Designing a nanobody against a Holdemania nucleotide kinase

The target was a nucleotide kinase from Holdemania, or possibly one domain of it. The site ran from a helix through a short loop into a strand.

Target sequence: MKKVIFISGTMGSGKSTVSRLCSEQLTRSVWLDGDWCWMMHPFQVNDQTKAMVLNNITYLLNQFLAQPDFDYILFSWVMDDPETVRSILNRLLGEFTFYHFTLSPSPAQLRRQLQSDIDRGLRTPDCLERSLARLPHYDDIDSEKIETTGREPRSIAREILFRLR

Starting nanobody: QVQLVETGGGSVQAGDSLTLSCAASERISRAVSMGWYRQVPGKEREPVAALEWDGDIPNYADSVEGRFTISRDNAKNTMYLRMSSLKPEDTAVYYCAAQYELEGNKYRTYWGQGTQVTVSS

In silico complex, binder last:
């Protein structure tokens, strides 16, 4: 039976690094990052592009579910709204077991990481407060929370892989 | 085990209407999603219309939006697809599907046997 793994977390929580490490350890796996479906120029967020992005995400995940060569399908995205998770999950077809993990840094650790990124020009200053504002939203997400404060990404990935057993 | 049975297919002329029905053996209010798909020989099965969690938020393929309407009747355990302004391009086998969450975080999609819709020019 295929396994569908959602990895959520706010900006700066390490989703991409952890997801890449998990995918590299899982034979017959594929990884989709929801942010890849927003690589447009100019960046335009409205009801039509939001709907398009959700349709594209679910299309890709269903293509992976239909592919016999994959046993593990990983999807990483912010996913701090239960409605977003439900909208994607409910559109998936076939037979699978569902896993959902949320990377949970302390607010202090998140602030330090994001401030470092801002100082290096990798993120705009307003992302810090937006990211911190999202942290409490994950209390409403029905997921397994993984404390990430002070941990190396490989240790976090190893824990996720253990919980897939 | 969920069984789905489609009815209402047939042959019609372009511009006509048909309504498809999908009767379910389990309560459709327990499904996480339900929908209609169609398949033309030699092509992949494609989505047509779906109802998502909470039951009344429809989603349509671009090719049928404005012409097709999906609905359900929970008391009758039946989902419907009302197809109007039919075109020859709508000719296909139409399938209903329902996705259920099972014990142990498992998800499974059940399919009907399909019903043929043929639209002549």
């Amino acid at each position: 039976m295929k396994k569908v793994i959602f990895i959520s977390g706010t900006m700066g929580s390490g989703k991409s690094t952890v997801s890449r490490l998990c995918s590299e350890q899982l034979t017959r796996s594929v990884w989709l990052d929801g942010d890849w479906c927003w690589m447009m120029h100019p960046f335009q967020v409205n009801d039509q592009t939001k709907a398009m992005v959700l349709n594209n995400i679910t299309y890709l995940l269903n293509q992976f579910l239909a592919q016999p060569d994959f046993d593990y399908i990983l999807f990483s995205w912010v996913m701090d709204d239960p409605e977003t998770v439900r909208s994607i999950l409910n559109r998936l077809l076939g037979e699978f077991t569902f896993y959902h993990f949320t990377l949970s840094p302390s607010p202090a650790q998140l602030r330090r990481q994001l401030q470092s990124d801002i100082d290096r020009g990798l993120r705009t200053p307003d992302c810090l407060e937006r990211s911190l504002a999202r942290l409490p939203h994950y209390d409403d997400i029905d997921s397994e929370k993984i404390e990430t404060t002070g941990r190396e990404p490989r240790s976090i990935a190893r824990e996720i892989l253990f919980r897939l057993r | 085990q969920v069984q789905l049975v489609e009815t209402g297919g047939g042959s019609v002329q372009a511009g006509d209407s048909l309504t498809l029905s999908c009767a379910a053996s389990e309560r459709i209010s327990r499904a996480v999603s339900m929908g209609w798909y169609r398949q033309v020989p030699g092509k992949e099965r494609e989505p047509v219309a779906a109802l998502e969690w909470d039951g009344d938020i429809p989603n349509y393929a671009d090719s049928v939006e404005g012409r097709f309407t999906i609905s359900r009747d929970n008391a009758k355990n039946t989902m419907y697809l009302r197809m109007s302004s039919l075109k020859p391009e709508d000719t296909a086998v139409y399938y209903c599907a329902a996705q259920y969450e099972l014990e142990g975080n498992k998800y499974r999609t059940y399919w009907g046997q399909g019903t043929q819709v043929t639209v002549s020019s």

On the target, the helix supplied Leu89, Asn90 and Arg91, the loop Leu92 to Gly94, and the strand Glu95 to Phe98. Numbering is sequential along each chain and follows no antibody scheme. All structures and binding outcomes here were predictions, with no experiment behind them. Each round made replacements in the working design, the best nanobody up to that point.

1. Lys106→Val replaced a CDR3 lysine that rested against target Met1. This binder was predicted to stick better than the starting nanobody and became the working design. Valine kept the Met1 contact, and binder Gln99 gained one with target Asn90. A β-branched residue may suit the extended backbone here, alongside the target's strand.

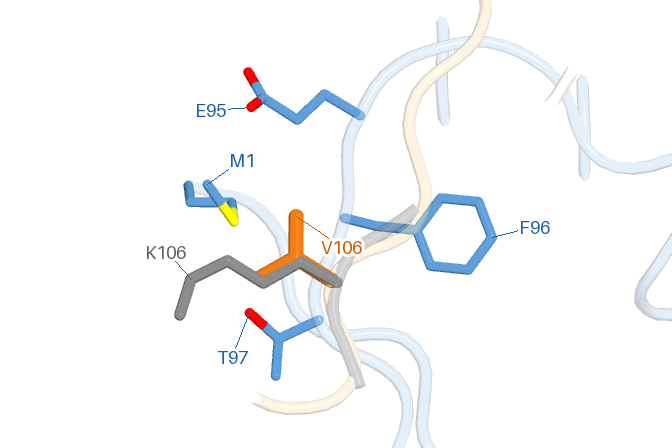
Lys106→Val near Met1 and Glu95 to Thr97, with the old side chain gray, the new one orange and these target residues blue. Throughout, dashed lines are the polar contacts of just the one model drawn; a bond that most other predictions lack is treated as absent in the text.

2. In Asn105→Tyr/Tyr107→Leu, the old asparagine had paired its backbone with target Phe98, while the old tyrosine had lain against target Leu89, Phe96 and Phe98 and paired with the Phe96 backbone. The modelled hold was far looser, and the pair was dropped. No reliable placement emerged. Losing the ring from that hydrophobic patch was a plausible cause, though neither replacement was isolated.

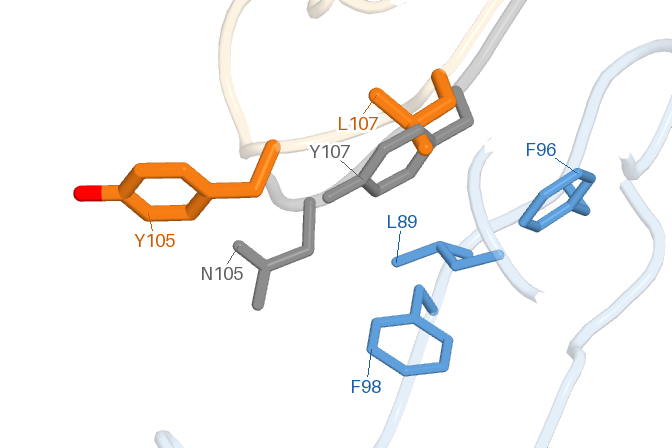
Asn105→Tyr/Tyr107→Leu laid onto the earlier pose, with target Leu89, Phe96 and Phe98.

3. Asn105→Ile/Tyr107→Val exchanged the same two residues, the backbone partners of target Phe98 and Phe96. Predicted binding was judged far worse, so the working design stood. Again the binder could not be placed with confidence. Both new residues favor strands, which suggests that strand propensity could not substitute for the original side chains.

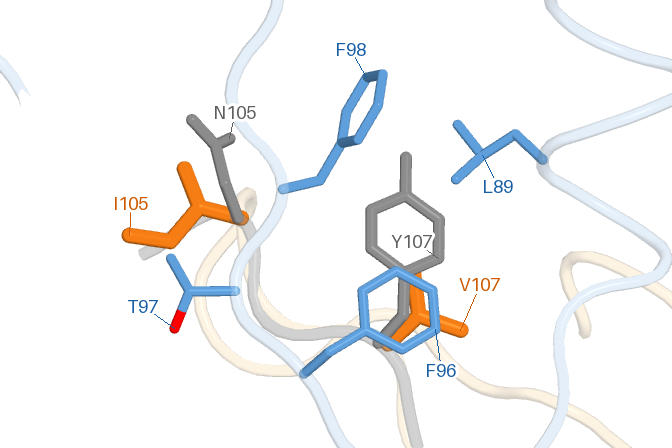
Asn105→Ile/Tyr107→Val laid onto the earlier pose, with target Leu89 and Phe96 to Phe98.

4. Glu52→Tyr/Arg108→Lys altered two salt-bridging residues: the CDR2 glutamate had paired with target Arg91, and the CDR3 arginine with target Glu95. The variant was computed to bind more strongly and was carried forward. Lys108 preserved its bridge, while Tyr52 leaned on target Arg91. An aromatic face against arginine may have been worth more than an exposed charge pair, but the lysine could also have contributed.

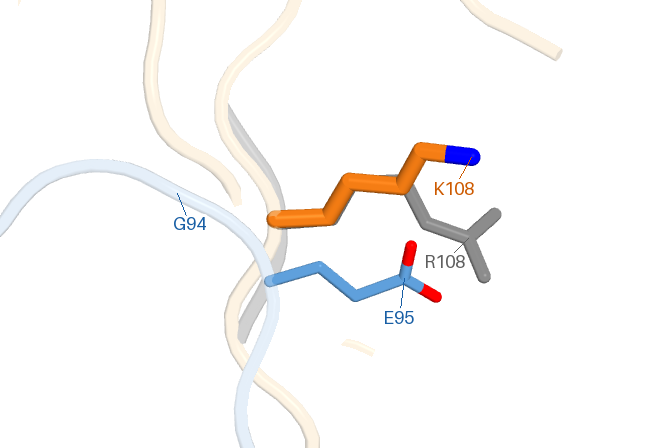
Arg108→Lys beside target Gly94 and Glu95.

5. Tyr52→Asn/Asn105→Thr removed the ring lying on target Arg91 and changed the backbone partner of target Phe98. This binder was expected to stick far worse and was set aside. Thr105 still bonded to the target's backbone, but Asn52 only grazed target Asn90. The lost packing on Arg91 therefore seemed the likelier cause.

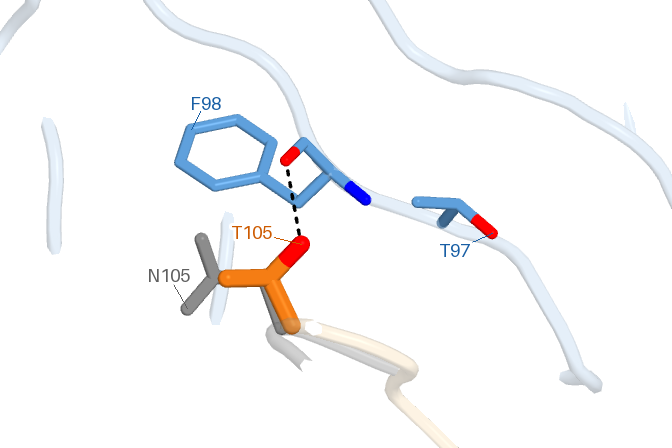
Asn105→Thr beside target Thr97 and Phe98.

6. Val106→Lys/Lys108→His changed the valine touching target Met1 and the lysine bridged to target Glu95. The predicted hold was about as tight as before, and the working design stayed. Lys106 lay against target Thr97, and His108 touched Glu95 without a salt bridge. New contacts from binder Asp54 and Gln99 may have offset that loss and the hydrogen bonds lost by binder Ser33 and Thr109.

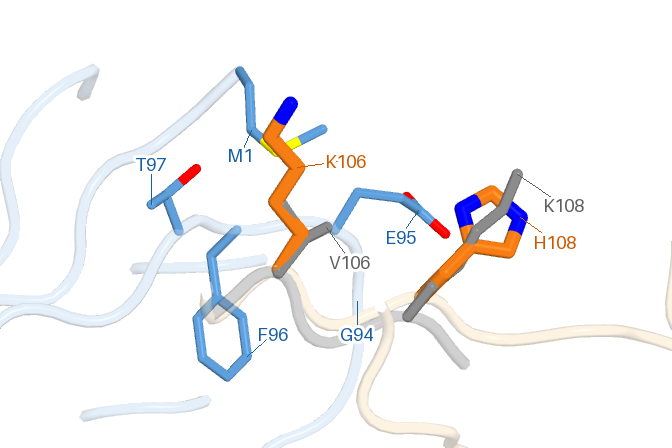
Val106→Lys/Lys108→His with target Met1, Glu95 and Thr97.

7. Trp53→Ser/Tyr107→Phe replaced a CDR2 tryptophan that by then only brushed target Asn90, and the tyrosine on target Leu89, Phe96 and Phe98. Computed binding was judged better, and both replacements were kept. Phe107 retained the tyrosine's contacts, while Ser53 and its binder neighbor Asp54 both gained hydrogen bonds to target Asn90. The small polar serine probably let CDR2 settle against the helix, although it was not tested alone.

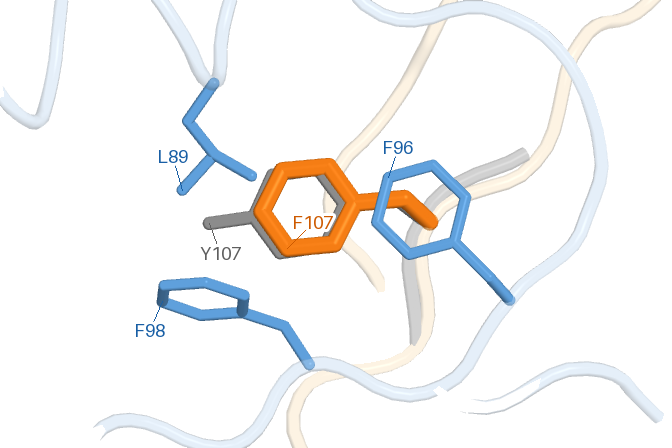
Tyr107→Phe against target Leu89, Phe96 and Phe98.

8. Val32→Asn/Phe107→Tyr changed a CDR1 valine touching target Asn90 and the ring on the hydrophobic patch. The variant was predicted to bind about as strongly as the working design and was not adopted. Both new residues kept the old contacts, suggesting that a hydroxyl at binder position 107 mattered little.

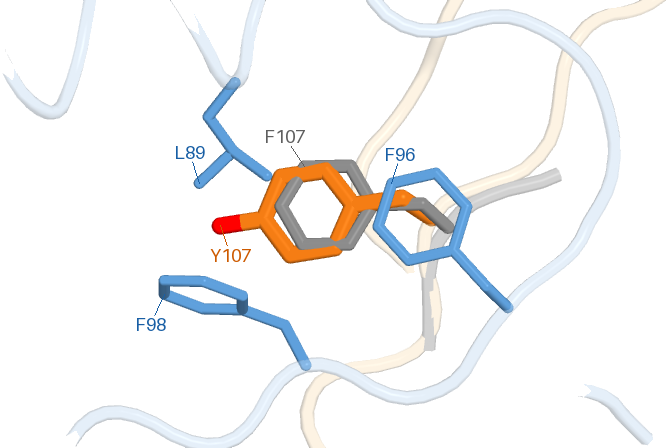
Phe107→Tyr against target Leu89, Phe96 and Phe98.

9. Tyr52→Arg alone replaced the ring resting on target Arg91. The resulting binder was modelled as sticking far worse and was discarded. Arg52 scarcely reached target Ser87, and binder Asp54 lost both its Asn90 contacts and a salt bridge to Arg91, ending up near the like-charged target Glu83. Lost packing and repulsion between the two arginines probably displaced CDR2.

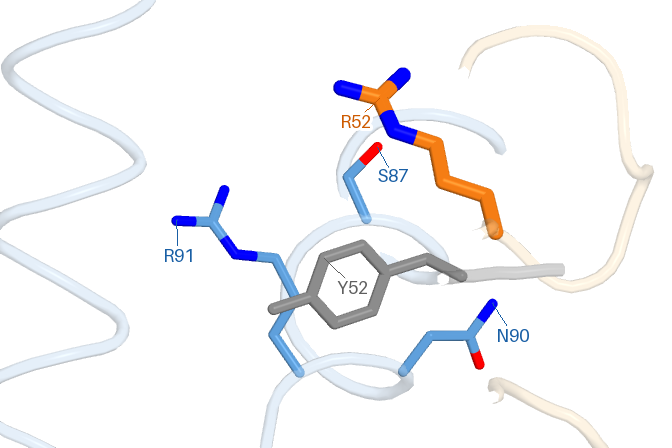
Tyr52→Arg with target Ser87, Asn90 and Arg91.

10. Ser53→Gly/Asn105→Tyr changed the serine bonded to target Asn90 and the asparagine lying along target Phe98. The computed hold was looser, so neither was kept. Tyr105 maintained the Phe98 contacts, but Gly53 hardly met Asn90, and binder Asp54 let go of target Asn90 and Arg91. That pointed to CDR2 as the trouble, and hinted that Leu107 had been the greater problem in round 2.

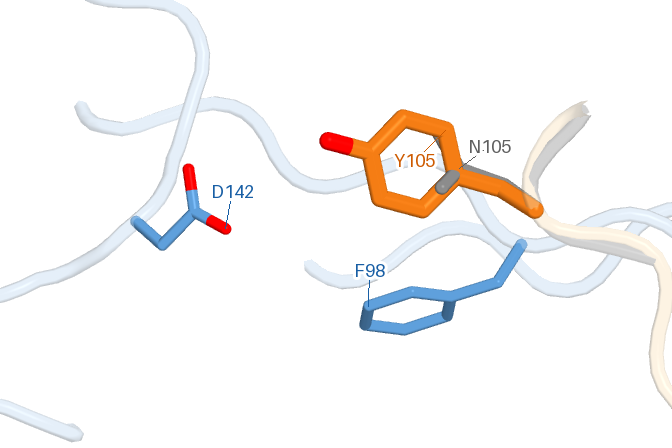
Asn105→Tyr with target Phe98 and Asp142.

11. Ser53→Phe/Gly104→Tyr replaced the same partner of target Asn90 and a CDR3 glycine that skimmed target Thr97. Predicted binding came out worse, leaving the working design unchanged. The new rings made only glancing contact with target Asn90 and Asp142, respectively, and binder Asp54 again lost Asn90. Added bulk apparently could not repay the missing hydrogen bonds.

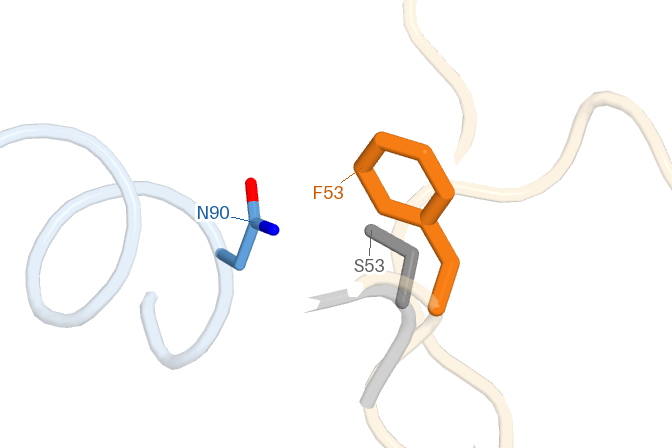
Ser53→Phe beside target Asn90.

12. Tyr52→Trp/Lys108→Asn changed the residues resting on target Arg91 and Glu95; the lysine no longer showed a salt bridge at this stage. The variant was expected to bind far less strongly and was dropped. Both new residues kept their partners, so their own contacts did not explain the result. Binder Asp54 moved from target Asn90 to Ser87, perhaps because the larger ring shifted CDR2, but a cost from Asn108 could not be excluded.

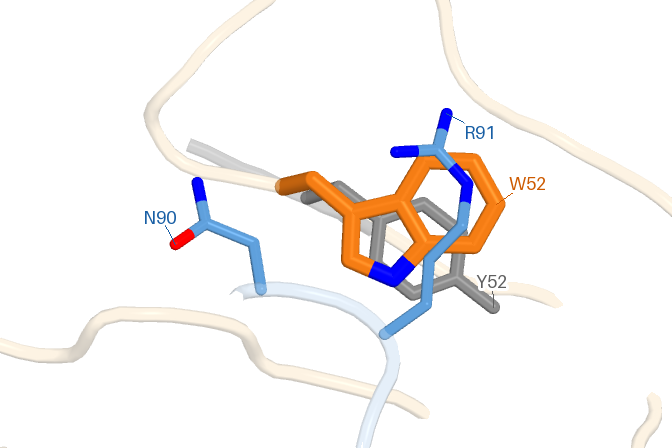
Tyr52→Trp with target Asn90 and Arg91.

13. Gly104→Arg/Phe107→Tyr replaced the glycine just touching target Thr97 and the ring on the hydrophobic patch. This binder was predicted to stick about as well as the working design, which was retained. Tyr107 made the same contacts as phenylalanine, and Arg104 formed a salt bridge with target Asp142. The cost of desolvating and ordering a long side chain may have cancelled the bridge's value.

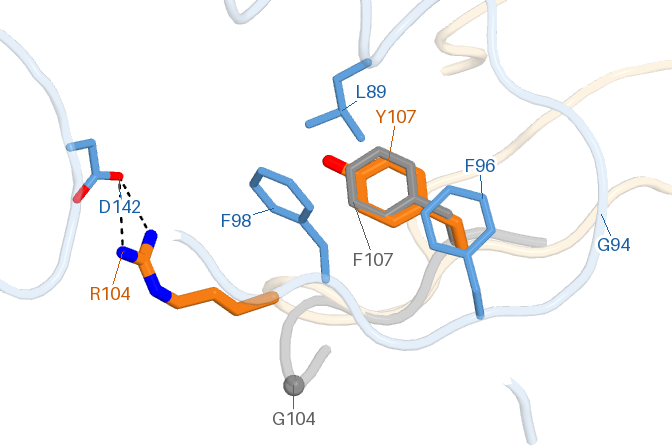
Gly104→Arg/Phe107→Tyr with target Leu89, Phe96, Phe98 and Asp142.

14. Asp54→Ser replaced the aspartate that hydrogen-bonded to target Asn90 and bridged to Arg91. The modelled hold loosened, and aspartate was kept. Ser54 bonded to target Glu83 instead, while binder Val32, Gln99 and Asn105 lost packing contacts. As a lone replacement, it suggested that the carboxylate helped anchor the binder on the helix.

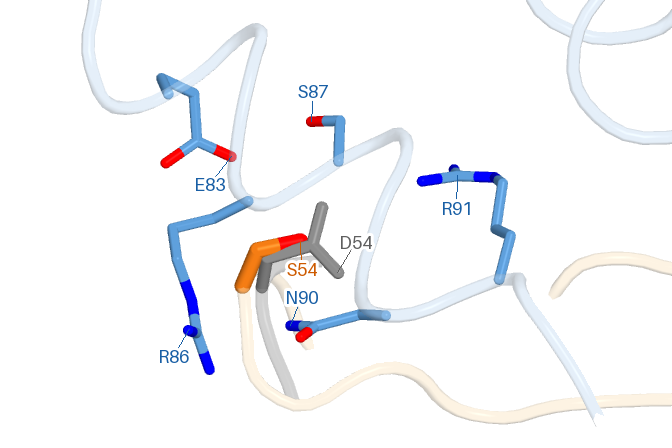
Asp54→Ser with target Glu83, Asn90 and Arg91.

15. Ser53→Ile/Gln99→Leu changed the serine bonded to target Asn90 and a CDR3 glutamine that touched target Leu93 and bonded to the backbone of Leu92 and Gly94. Computed binding was judged far worse, and the pair was rejected. Ile53 had no stable contact, Leu99 rested on target Asn90, and binder Asp54 lost Asn90 and Arg91. Neither new side chain can form hydrogen bonds, so either could have been responsible.

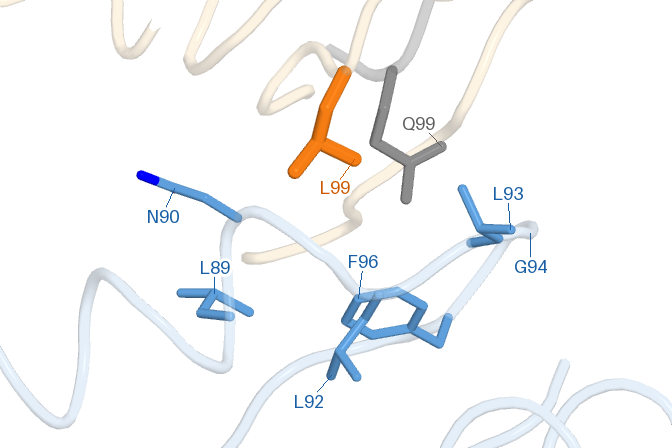
Gln99→Leu with target Asn90 and Leu92 to Gly94.

The best design overall came from round 7 and carried Glu52→Tyr/Trp53→Ser/Lys106→Val/Tyr107→Phe/Arg108→Lys. It was predicted to bind far better than the start, with a confidently modelled interface.

Final sequence: QVQLVETGGGSVQAGDSLTLSCAASERISRAVSMGWYRQVPGKEREPVAALYSDGDIPNYADSVEGRFTISRDNAKNTMYLRMSSLKPEDTAVYYCAAQYELEGNVFKTYWGQGTQVTVSS

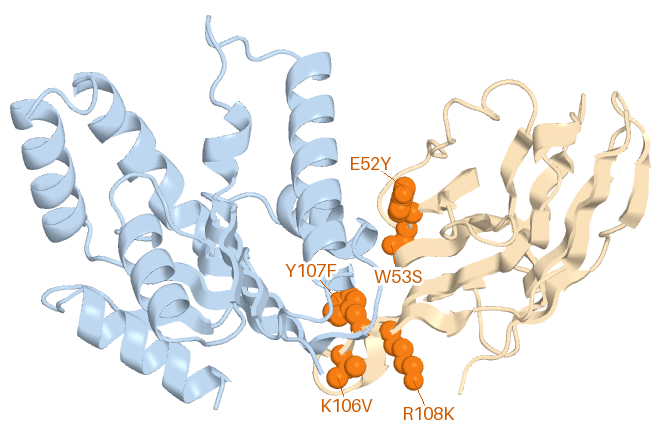
The whole final complex, with the target pale blue, the binder pale orange and side chains that differ from the start as orange spheres.

Along the target's strand and loop, the predictions favored a CDR3 whose positions 105, 107 and 109 paired backbone to backbone with target Phe98, Phe96 and Gly94. They favored phenylalanine or tyrosine at binder 107 to cover target Leu89, Phe96 and Phe98, and valine at 106 beside target Met1, although Lys106 paired with His108 did about as well. Binder Gln99 supplied hydrogen bonds to the loop, and framework Tyr37, never varied, lay against target Leu93.

At the helix, the predictions favored a closely fitted CDR2: tyrosine at 52 on target Arg91, a small polar serine at 53 for target Asn90, and aspartate at 54 engaging both. The clearest things to avoid were arginine at 52 and giving up the aspartate at 54. Paired replacements also argued against asparagine or tryptophan at 52, glycine or hydrophobic bulk at 53, leucine at 99 and aliphatic residues at 107, while an extra salt bridge from 104 brought no evident predicted gain.